The starting design was an 88-residue minibinder modelled against dephospho-CoA kinase from Aquificaceae, or possibly a single domain of that protein. All structures and outcomes described here came from structure prediction rather than measurement, and real binding may differ.

Target sequence: MKHNWEDYKEKVLKLRDIFKKRNEGTETEVEVVLPGEEGYSSEVGVPYVRVRYYVDDHYHERRIDLYEYHLKKDIQDLVNLIEHFVQEFEMEIDQSEYGGG

Starting binder sequence: QQQEEEKEERLRERVKELLREYKRIIRELIEKYGNSARVEKYRQKLQQLRLRYRRQGADNPSVAAIEKIIAAYEKQIQELVREFDEQQ

Here is the predicted structure of the unmutated complex.
Amino acid sequence: MKHNWEDYKEKVLKLRDIFKKRNEGTETEVEVVLPGEEGYSSEVGVPYVRVRYYVDDHYHERRIDLYEYHLKKDIQDLVNLIEHFVQEFEMEIDQSEYGGG
Amino acid sequence: QQQEEEKEERLRERVKELLREYKRIIRELIEKYGNSARVEKYRQKLQQLRLRYRRQGADNPSVAAIEKIIAAYEKQIQELVREFDEQQ
Repeated sequence: MKHNWEDYKEKVLKLRDIFKKRNEGTETEVEVVLPGEEGYSSEVGVPYVRVRYYVDDHYHERRIDLYEYHLKKDIQDLVNLIEHFVQEFEMEIDQSEYGGG
Repeated sequence: QQQEEEKEERLRERVKELLREYKRIIRELIEKYGNSARVEKYRQKLQQLRLRYRRQGADNPSVAAIEKIIAAYEKQIQELVREFDEQQ
């Protein structure tokens, strides 16, 4: 299998910038992490999105790997896809933290 | 420039405070009256406001954009509080 995220590097960097702006003033950090960067922790070797949702004095974390079929999407479609995952994650954690499970 | 940035930061903190207040009131409503379709409706409205903030307040920030989102949160809190009072 051929994984060449570098063909989409400009798009991935733009994606990172978009979410850096969206993180400001929120309780949720959406970070795009690239292979080769300090803190990259995936064995798959593709960019991933790390979502941290801060609640009180702790946080919850989830990862979404960005495979080629994600990277082929139009940038706005990819932003919307990631936003959907973030919203589902936030709802899941909000329900869990309030005793829903 | 610096004054504008300081005002934006205060307004962003206000958004976070309103989000926390909204969640707290929903938790109280669930504790007193149980979880229901109406409570789930307000939970979904919270997510819509959260998304709106990310798109309108964070993607293209301005004092006016953030103030509009604050007003939307305040309106939704008033509606939630009214709903809570009507359960008595």

The binder faced the target with two helices. From helix 1, R12, K16, L19, R20 and K23 followed the target's loop from E24 to E27, while R27 and I30 lay against the target's Y98. From helix 2, R43, Q47, R50 and L51 met the target helix running from E83 to Q95, and R54, A58 and D59 gathered around the target's R22. Much of the interface paired basic binder residues with acidic target residues. Both chains had a tyrosine numbered 53.

In each mutant, the edits were made to the binder and judged against the parent, the best design up to that point.

## Mutant 1: Q47F

Q47, in helix 2, hydrogen-bonded to the target's Q87 and E90 and rested against M91. With phenylalanine in its place, the modelled interface deteriorated sharply, and the binder could no longer be placed with confidence. A phenyl ring might have suited the methionine, but it cannot form the side-chain hydrogen bonds of glutamine, which were probably important here.

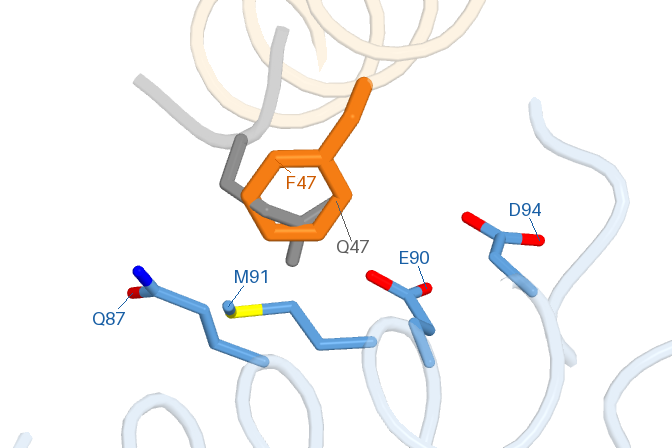
Q47F beside the target's Q87, E90, M91 and D94, with the old side chain in gray, the new one in orange and target residues in blue. Throughout, dashed lines are the polar contacts of just the one model drawn; the discussion ignores those that don't recur across predictions.

## Mutant 2: V15G

V15, in helix 1, had no consistent contact with the target. The modelled interface nevertheless deteriorated with glycine there, leaving no reliable pose. Glycine favors helices poorly and offers no side chain for packing, so the edit may have loosened the binder's own fold.

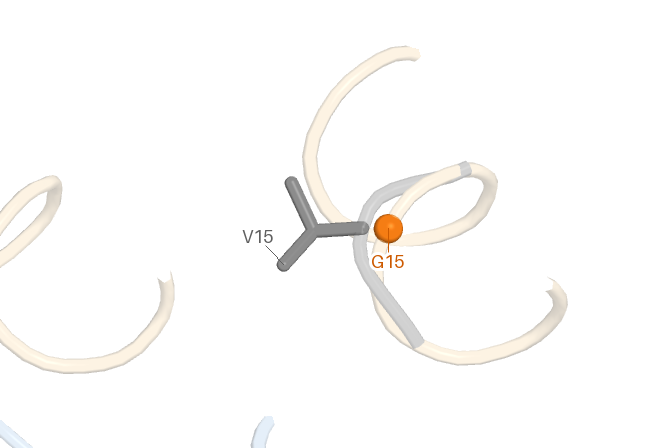
V15G, with no target residue near enough to be drawn.

## Mutant 3: V15G+L51W

The same glycine was combined with tryptophan at L51, a helix 2 residue that lay against the target's E83 and Q87. A large deterioration of the modelled interface followed, and the placement was uncertain. Because V15G was already harmful alone, this mutant said little about how tryptophan would fare with the valine intact.

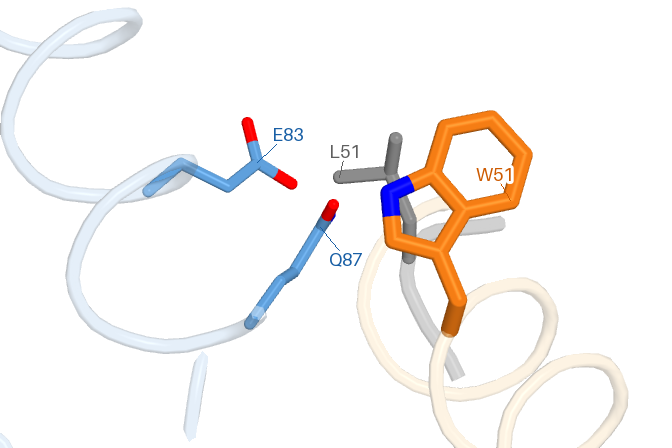
L51W beside the target's E83 and Q87.

## Mutant 4: E31D+L51P

This mutant shortened E31, a helix 1 residue without a lasting target contact, and put proline in place of the leucine touching the target's E83 and Q87. The modelled interface deteriorated severely, and no dependable arrangement emerged. Proline within a helix removes a backbone hydrogen bond and tends to cause a kink, making it the likelier culprit, although the edits were not separated.

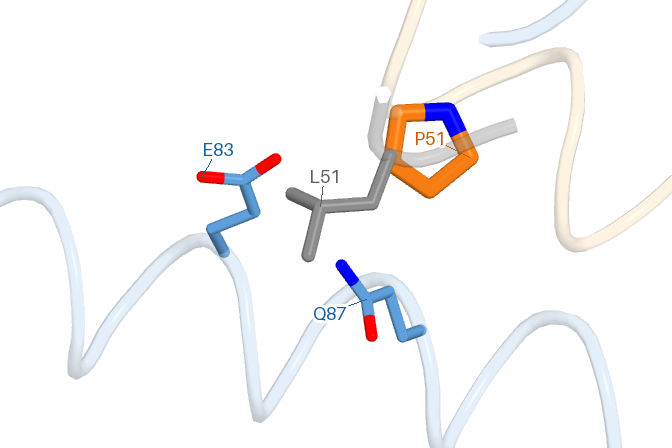
L51P next to the target's E83 and Q87.

## Mutant 5: G57L

G57, late in helix 2, made no regular contact with the target. Introducing leucine caused the modelled interface to deteriorate greatly, and the prediction did not settle on a pose. Target contacts offered no explanation, but the binder may have lacked room for a bulky side chain at this point.

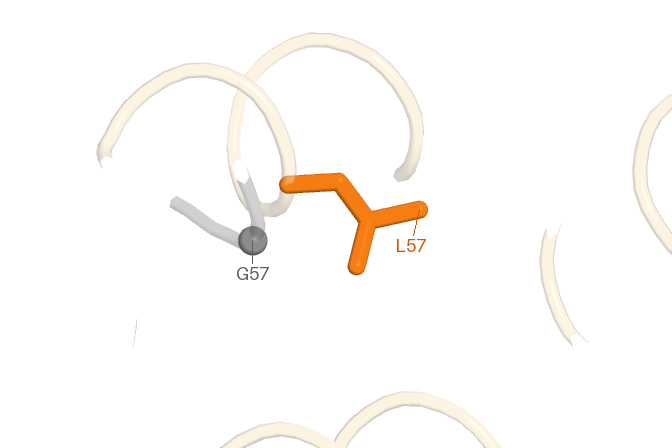
G57L overlaid on the parent's pose, with no target residue close enough to show.

## Mutant 6: L19I+Y53F

The binder's L19 touched the target's E27, while the binder's Y53 lay along the target's G25 and T26 and hydrogen-bonded to the backbone of E24. Both edits were conservative, yet the modelled interface deteriorated and the pose became doubtful. Phenylalanine lacks the hydroxyl that presumably held the target loop, and isoleucine is less suited to helices than leucine. Either could have contributed.

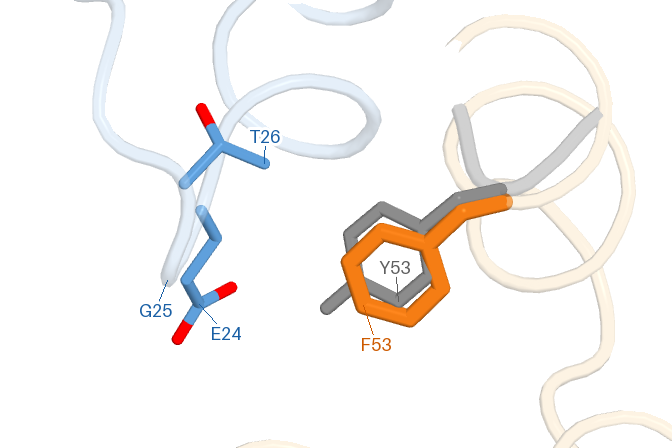
The binder's Y53F beside the target's E24, G25 and T26.

## Mutant 7: K23G

K23, in helix 1, formed a salt bridge with the target's E27 and a hydrogen bond with the target's Y53. On its replacement by glycine, the modelled interface deteriorated markedly, with no trustworthy placement. The edit removed the amine behind both interactions and probably made the helix more flexible as well.

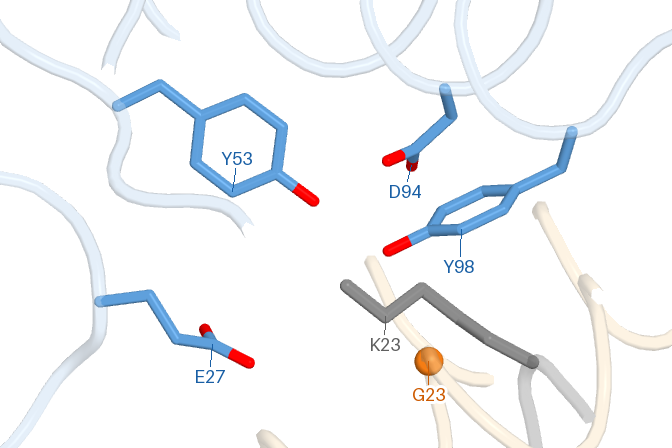
K23G with the target's E27, Y53, D94 and Y98.

## Mutant 8: L19F+R50W

Aromatic residues replaced L19, which touched the target's E27, and R50, which formed salt bridges with the target's E90 and D94 and a hydrogen bond with its Y53. The result was a steep deterioration of the modelled interface and an unresolved pose. Losing a positive charge between two carboxylates was a plausible cause, though crowding by either ring could not be excluded.

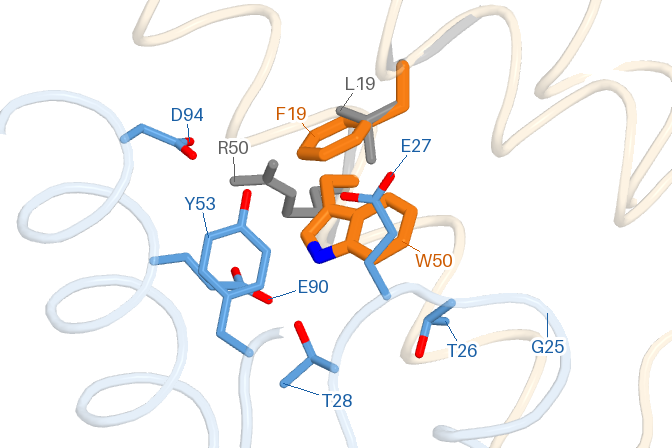
R50W and L19F overlaid on the parent's pose, near target residues including E27, Y53, E90 and D94.

## Mutant 9: E40Y

E40, early in helix 2, only grazed the target's M91 and Q95. With tyrosine there, the modelled interface was essentially unchanged. The ring settled against M91, but this peripheral contact apparently added little, and the edit was not kept.

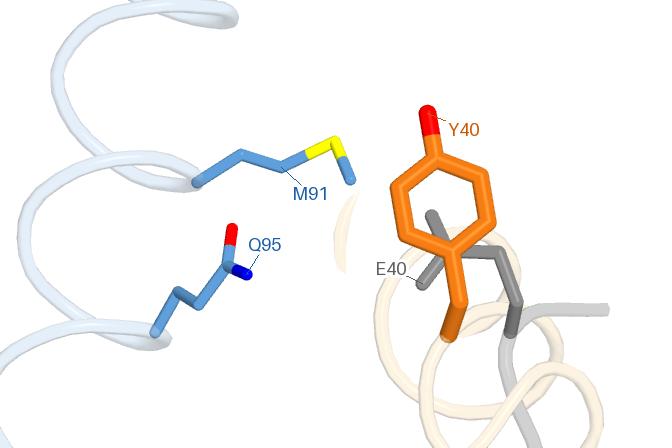
E40Y beside the target's M91 and Q95.

## Mutant 10: R27I+R54Y

The binder's R27 leaned on the target's Y98, and R54 lay against the target's R22 while forming salt bridges with E83 and E90. Exchanging them for isoleucine and tyrosine made the modelled interface deteriorate heavily, and the binder's position was left undetermined. The pair removed two positive charges facing an acidic surface, and tyrosine could not reproduce the salt bridges of R54.

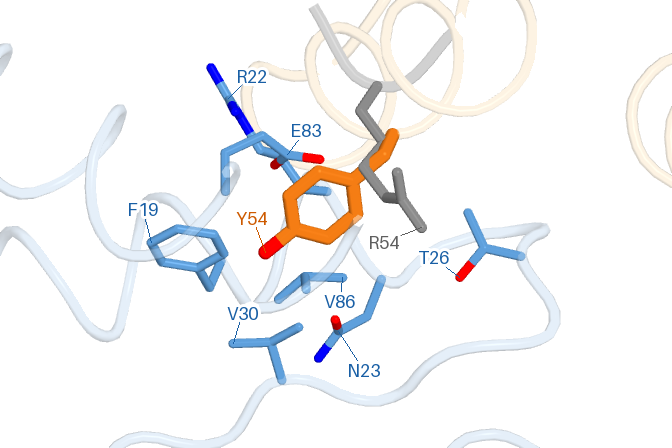
R54Y overlaid on the parent's pose, among target residues including R22, N23, E83 and V86.

## Mutant 11: R27F+R54Y

Tyrosine again replaced the salt-bridging R54, while phenylalanine replaced R27 beside the target's Y98. Here too the modelled interface deteriorated drastically, without a credible pose. Neither an aliphatic nor an aromatic residue at position 27 rescued the combination. This cast suspicion on the shared R54Y, although both mutants also lacked R27.

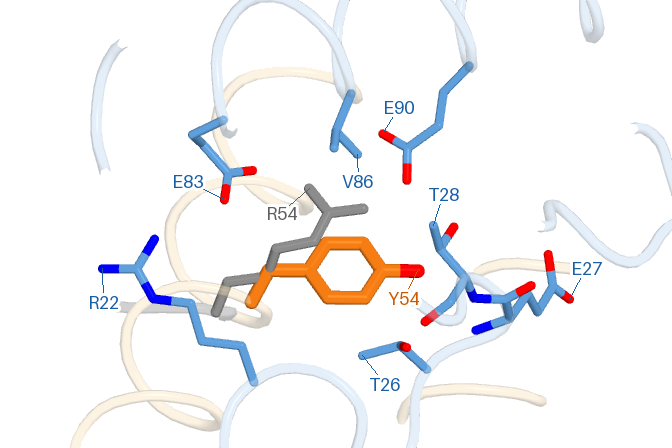
R54Y overlaid on the parent's pose, with target residues including R22, E83, V86 and E90.

## Mutant 12: R43Y

R43, in helix 2, touched only the target's Q95. When it became tyrosine, the modelled interface improved. Y43 lay against the target's M91, D94, Q95 and G99 and hydrogen-bonded to the backbones of D94 and G99, while the binder's Q47 gained a hydrogen bond to Q87. The arginine had formed no salt bridge, so little was probably sacrificed for a ring that covered the end of the target helix and a hydroxyl that could reach its backbone. This mutant became the parent.

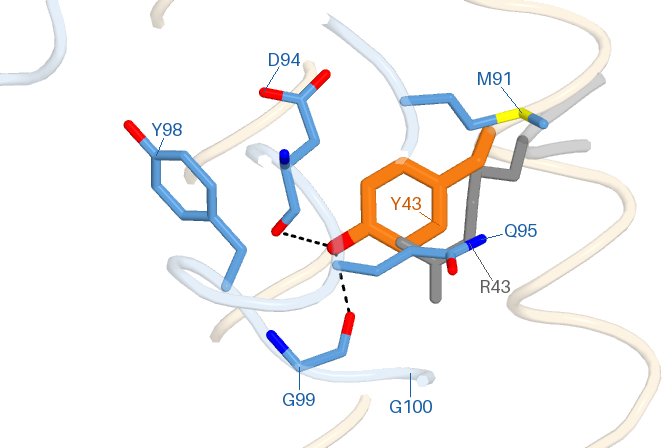
R43Y among the target's M91, D94, Q95, Y98, G99 and G100.

## Mutant 13: K23R

In the new parent, K23 touched the target's Y98 in addition to its bonds with the target's E27 and Y53. Arginine preserved the charge, but the modelled interface deteriorated. R23 retained only the E27 salt bridge. Elsewhere, R12 lost its hydrogen bond to the target's E24, and R50 lost its salt bridge to E90 while coming to rest against the target's Y53. Taken with K23G, this suggested that the site needed the compact amine of lysine as well as its charge.

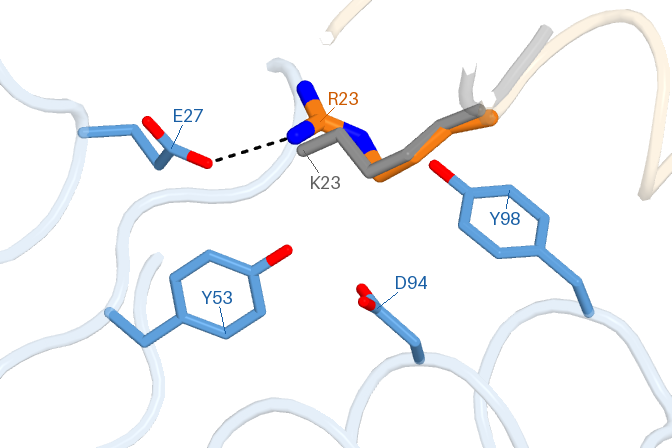
K23R beside the target's E27, Y53, D94 and Y98.

## Mutant 14: Q47F

Phenylalanine was tested at position 47 again, now alongside Y43. The parent's glutamine hydrogen-bonded to the target's E90 and to both the side chain and backbone of Q87, and it touched M91. Once more the modelled interface deteriorated sharply and the pose was unreliable. The added contacts of Y43 evidently could not compensate for this polar residue.

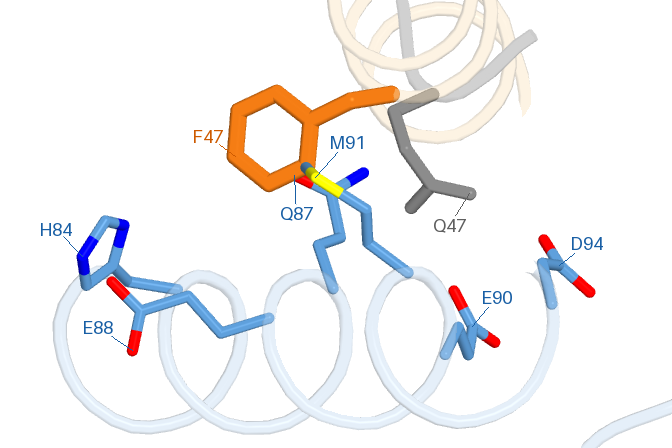
Q47F with target residues including Q87, E90, M91 and D94.

## Mutant 15: A37P

A37, at the beginning of helix 2, had no persistent contact with the target. Proline at this position improved the modelled interface. It made no stable target contact either, and R50 lost its salt bridge to the target's E90, so contacts did not explain the gain. Proline often fits the first turn of a helix, unlike a mid-helix site such as position 51, and may have stiffened the binder. A37P joined R43Y in the parent.

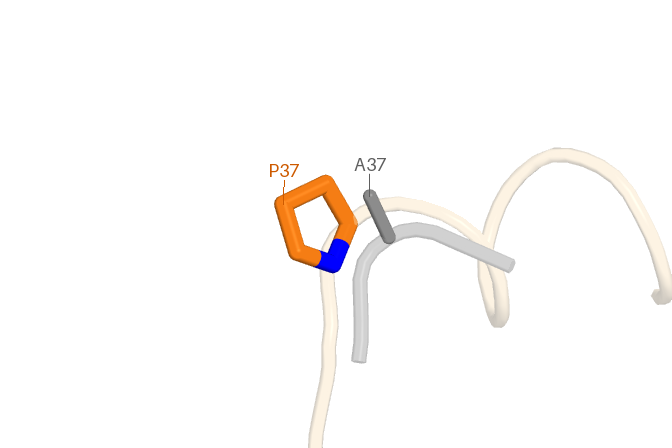
A37P, with no target residue within drawing range.

## Mutant 16: R12A+E40Q

The edited residues were R12, which hydrogen-bonded to the backbone of the target's E24, and E40, which in this parent hydrogen-bonded to the target's Q95. Together the edits produced a large deterioration of the modelled interface. A12 only brushed the target's G25, whereas Q40 kept the bond to Q95, and R50 regained its salt bridge to E90. Since position 40 had earlier tolerated tyrosine, shortening R12 was the more probable cause, though it was not tested alone.

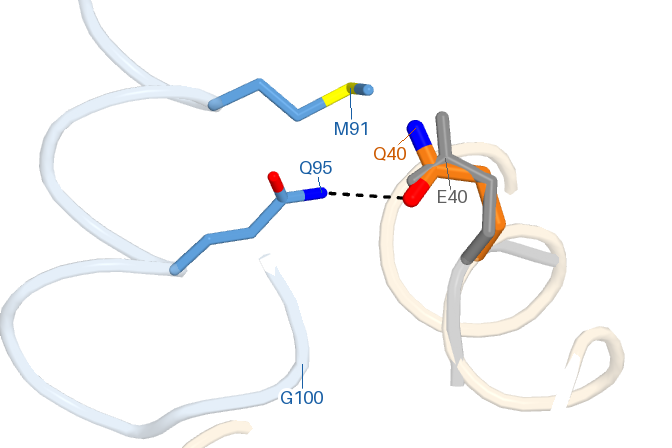
E40Q near the target's M91, Q95 and G100.

## Mutant 17: R50I

R50 now formed salt bridges with the target's E27 and D94, hydrogen-bonded to the target's Y53 and touched E90. With isoleucine, the modelled interface deteriorated substantially. I50 held no lasting target contact, the binder's K16 and K23 lost contact with T26 and Y98 respectively, and Y43 lost its bond to the D94 backbone. New salt bridges from the binder's R20 to E27 and R27 to D56, and a contact from I30 to Y98, did not make up the difference. In keeping with the R50W combination, this acidic patch appeared to need a long, positively charged side chain.

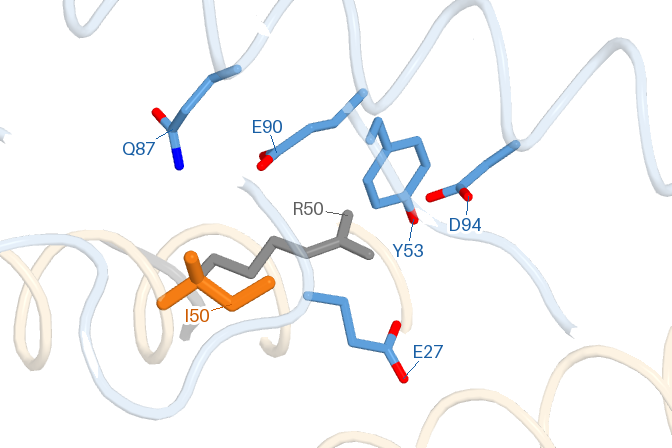
R50I among the target's E27, Y53, Q87, E90 and D94.

## Mutant 18: L19E+L51W

Glutamate replaced L19, by now only faintly touching the target's E27, and tryptophan replaced L51, which rested against the target's E83. The modelled interface improved, and both edits were retained. W51 lay against the target's Q87, while E19 just grazed the target's Y53. The binder's R20 gained a salt bridge to E27 as R50 lost its own. The broad indole may have covered the target helix better, or E19 may have repositioned nearby basic side chains, but neither edit was isolated. The result did suggest that V15G had been a major liability in the earlier tryptophan mutant.

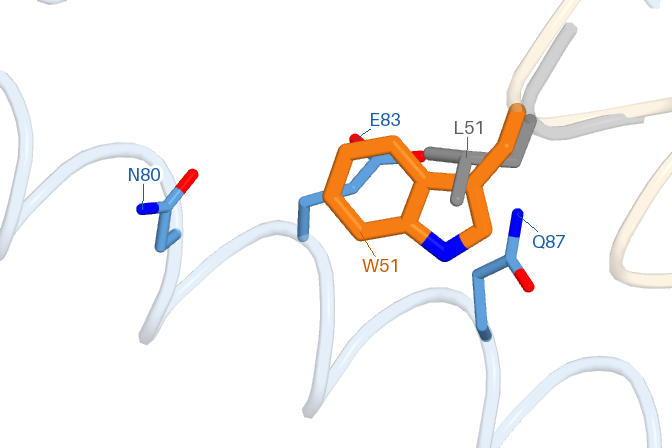
L51W beside the target's N80, E83 and Q87.

## The resulting design

The best design carried L19E+A37P+R43Y+L51W. Its modelled interface was greatly improved over the start and was predicted with confidence.

Final binder sequence: QQQEEEKEERLRERVKELEREYKRIIRELIEKYGNSPRVEKYYQKLQQLRWRYRRQGADNPSVAAIEKIIAAYEKQIQELVREFDEQQ

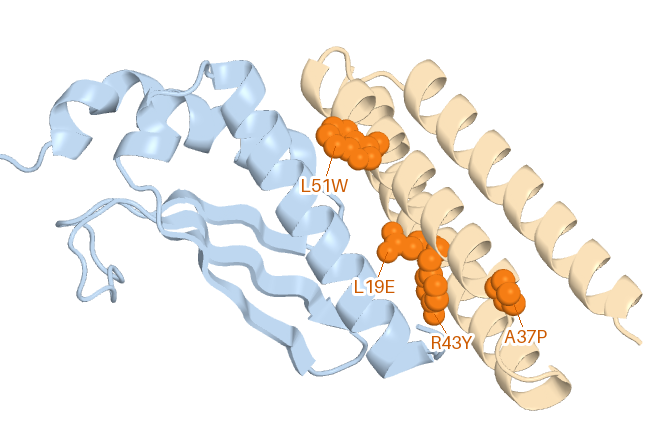
The final complex, with the target in pale blue, the binder in pale orange and the side chains that differ from the start as orange spheres.

## What the predictions favored

The predictions favored a polar, largely basic center on the binder. Lysine suited position 23, where it finally contacted the target's Y53, D94 and Y98, and glutamine suited position 47, against the target's Q87 and M91. Arginine suited position 50, bonding to the target's Y53 and D94, and probably position 54, paired with E90. The binder's K16, R20 and Y53 held the target's E24 to E27 loop, while R27 met E97 and Y98. R12 also seemed worth keeping, although it had no consistent contact in the final model.

Aromatic residues were favored on either side of that center: tyrosine at position 43, offering both packing and a hydrogen bond to the target backbone, and tryptophan at position 51, at least together with E19. Proline was favored at the start of helix 2. The predictions argued against hydrophobic replacements for Q47 or R50, arginine at position 23, glycine at 15 or 23 and a bulky residue at 57. Less certainly, because they were tested only in combination, they also argued against proline at 51, tyrosine at 54 and removing the hydroxyl of the binder's Y53.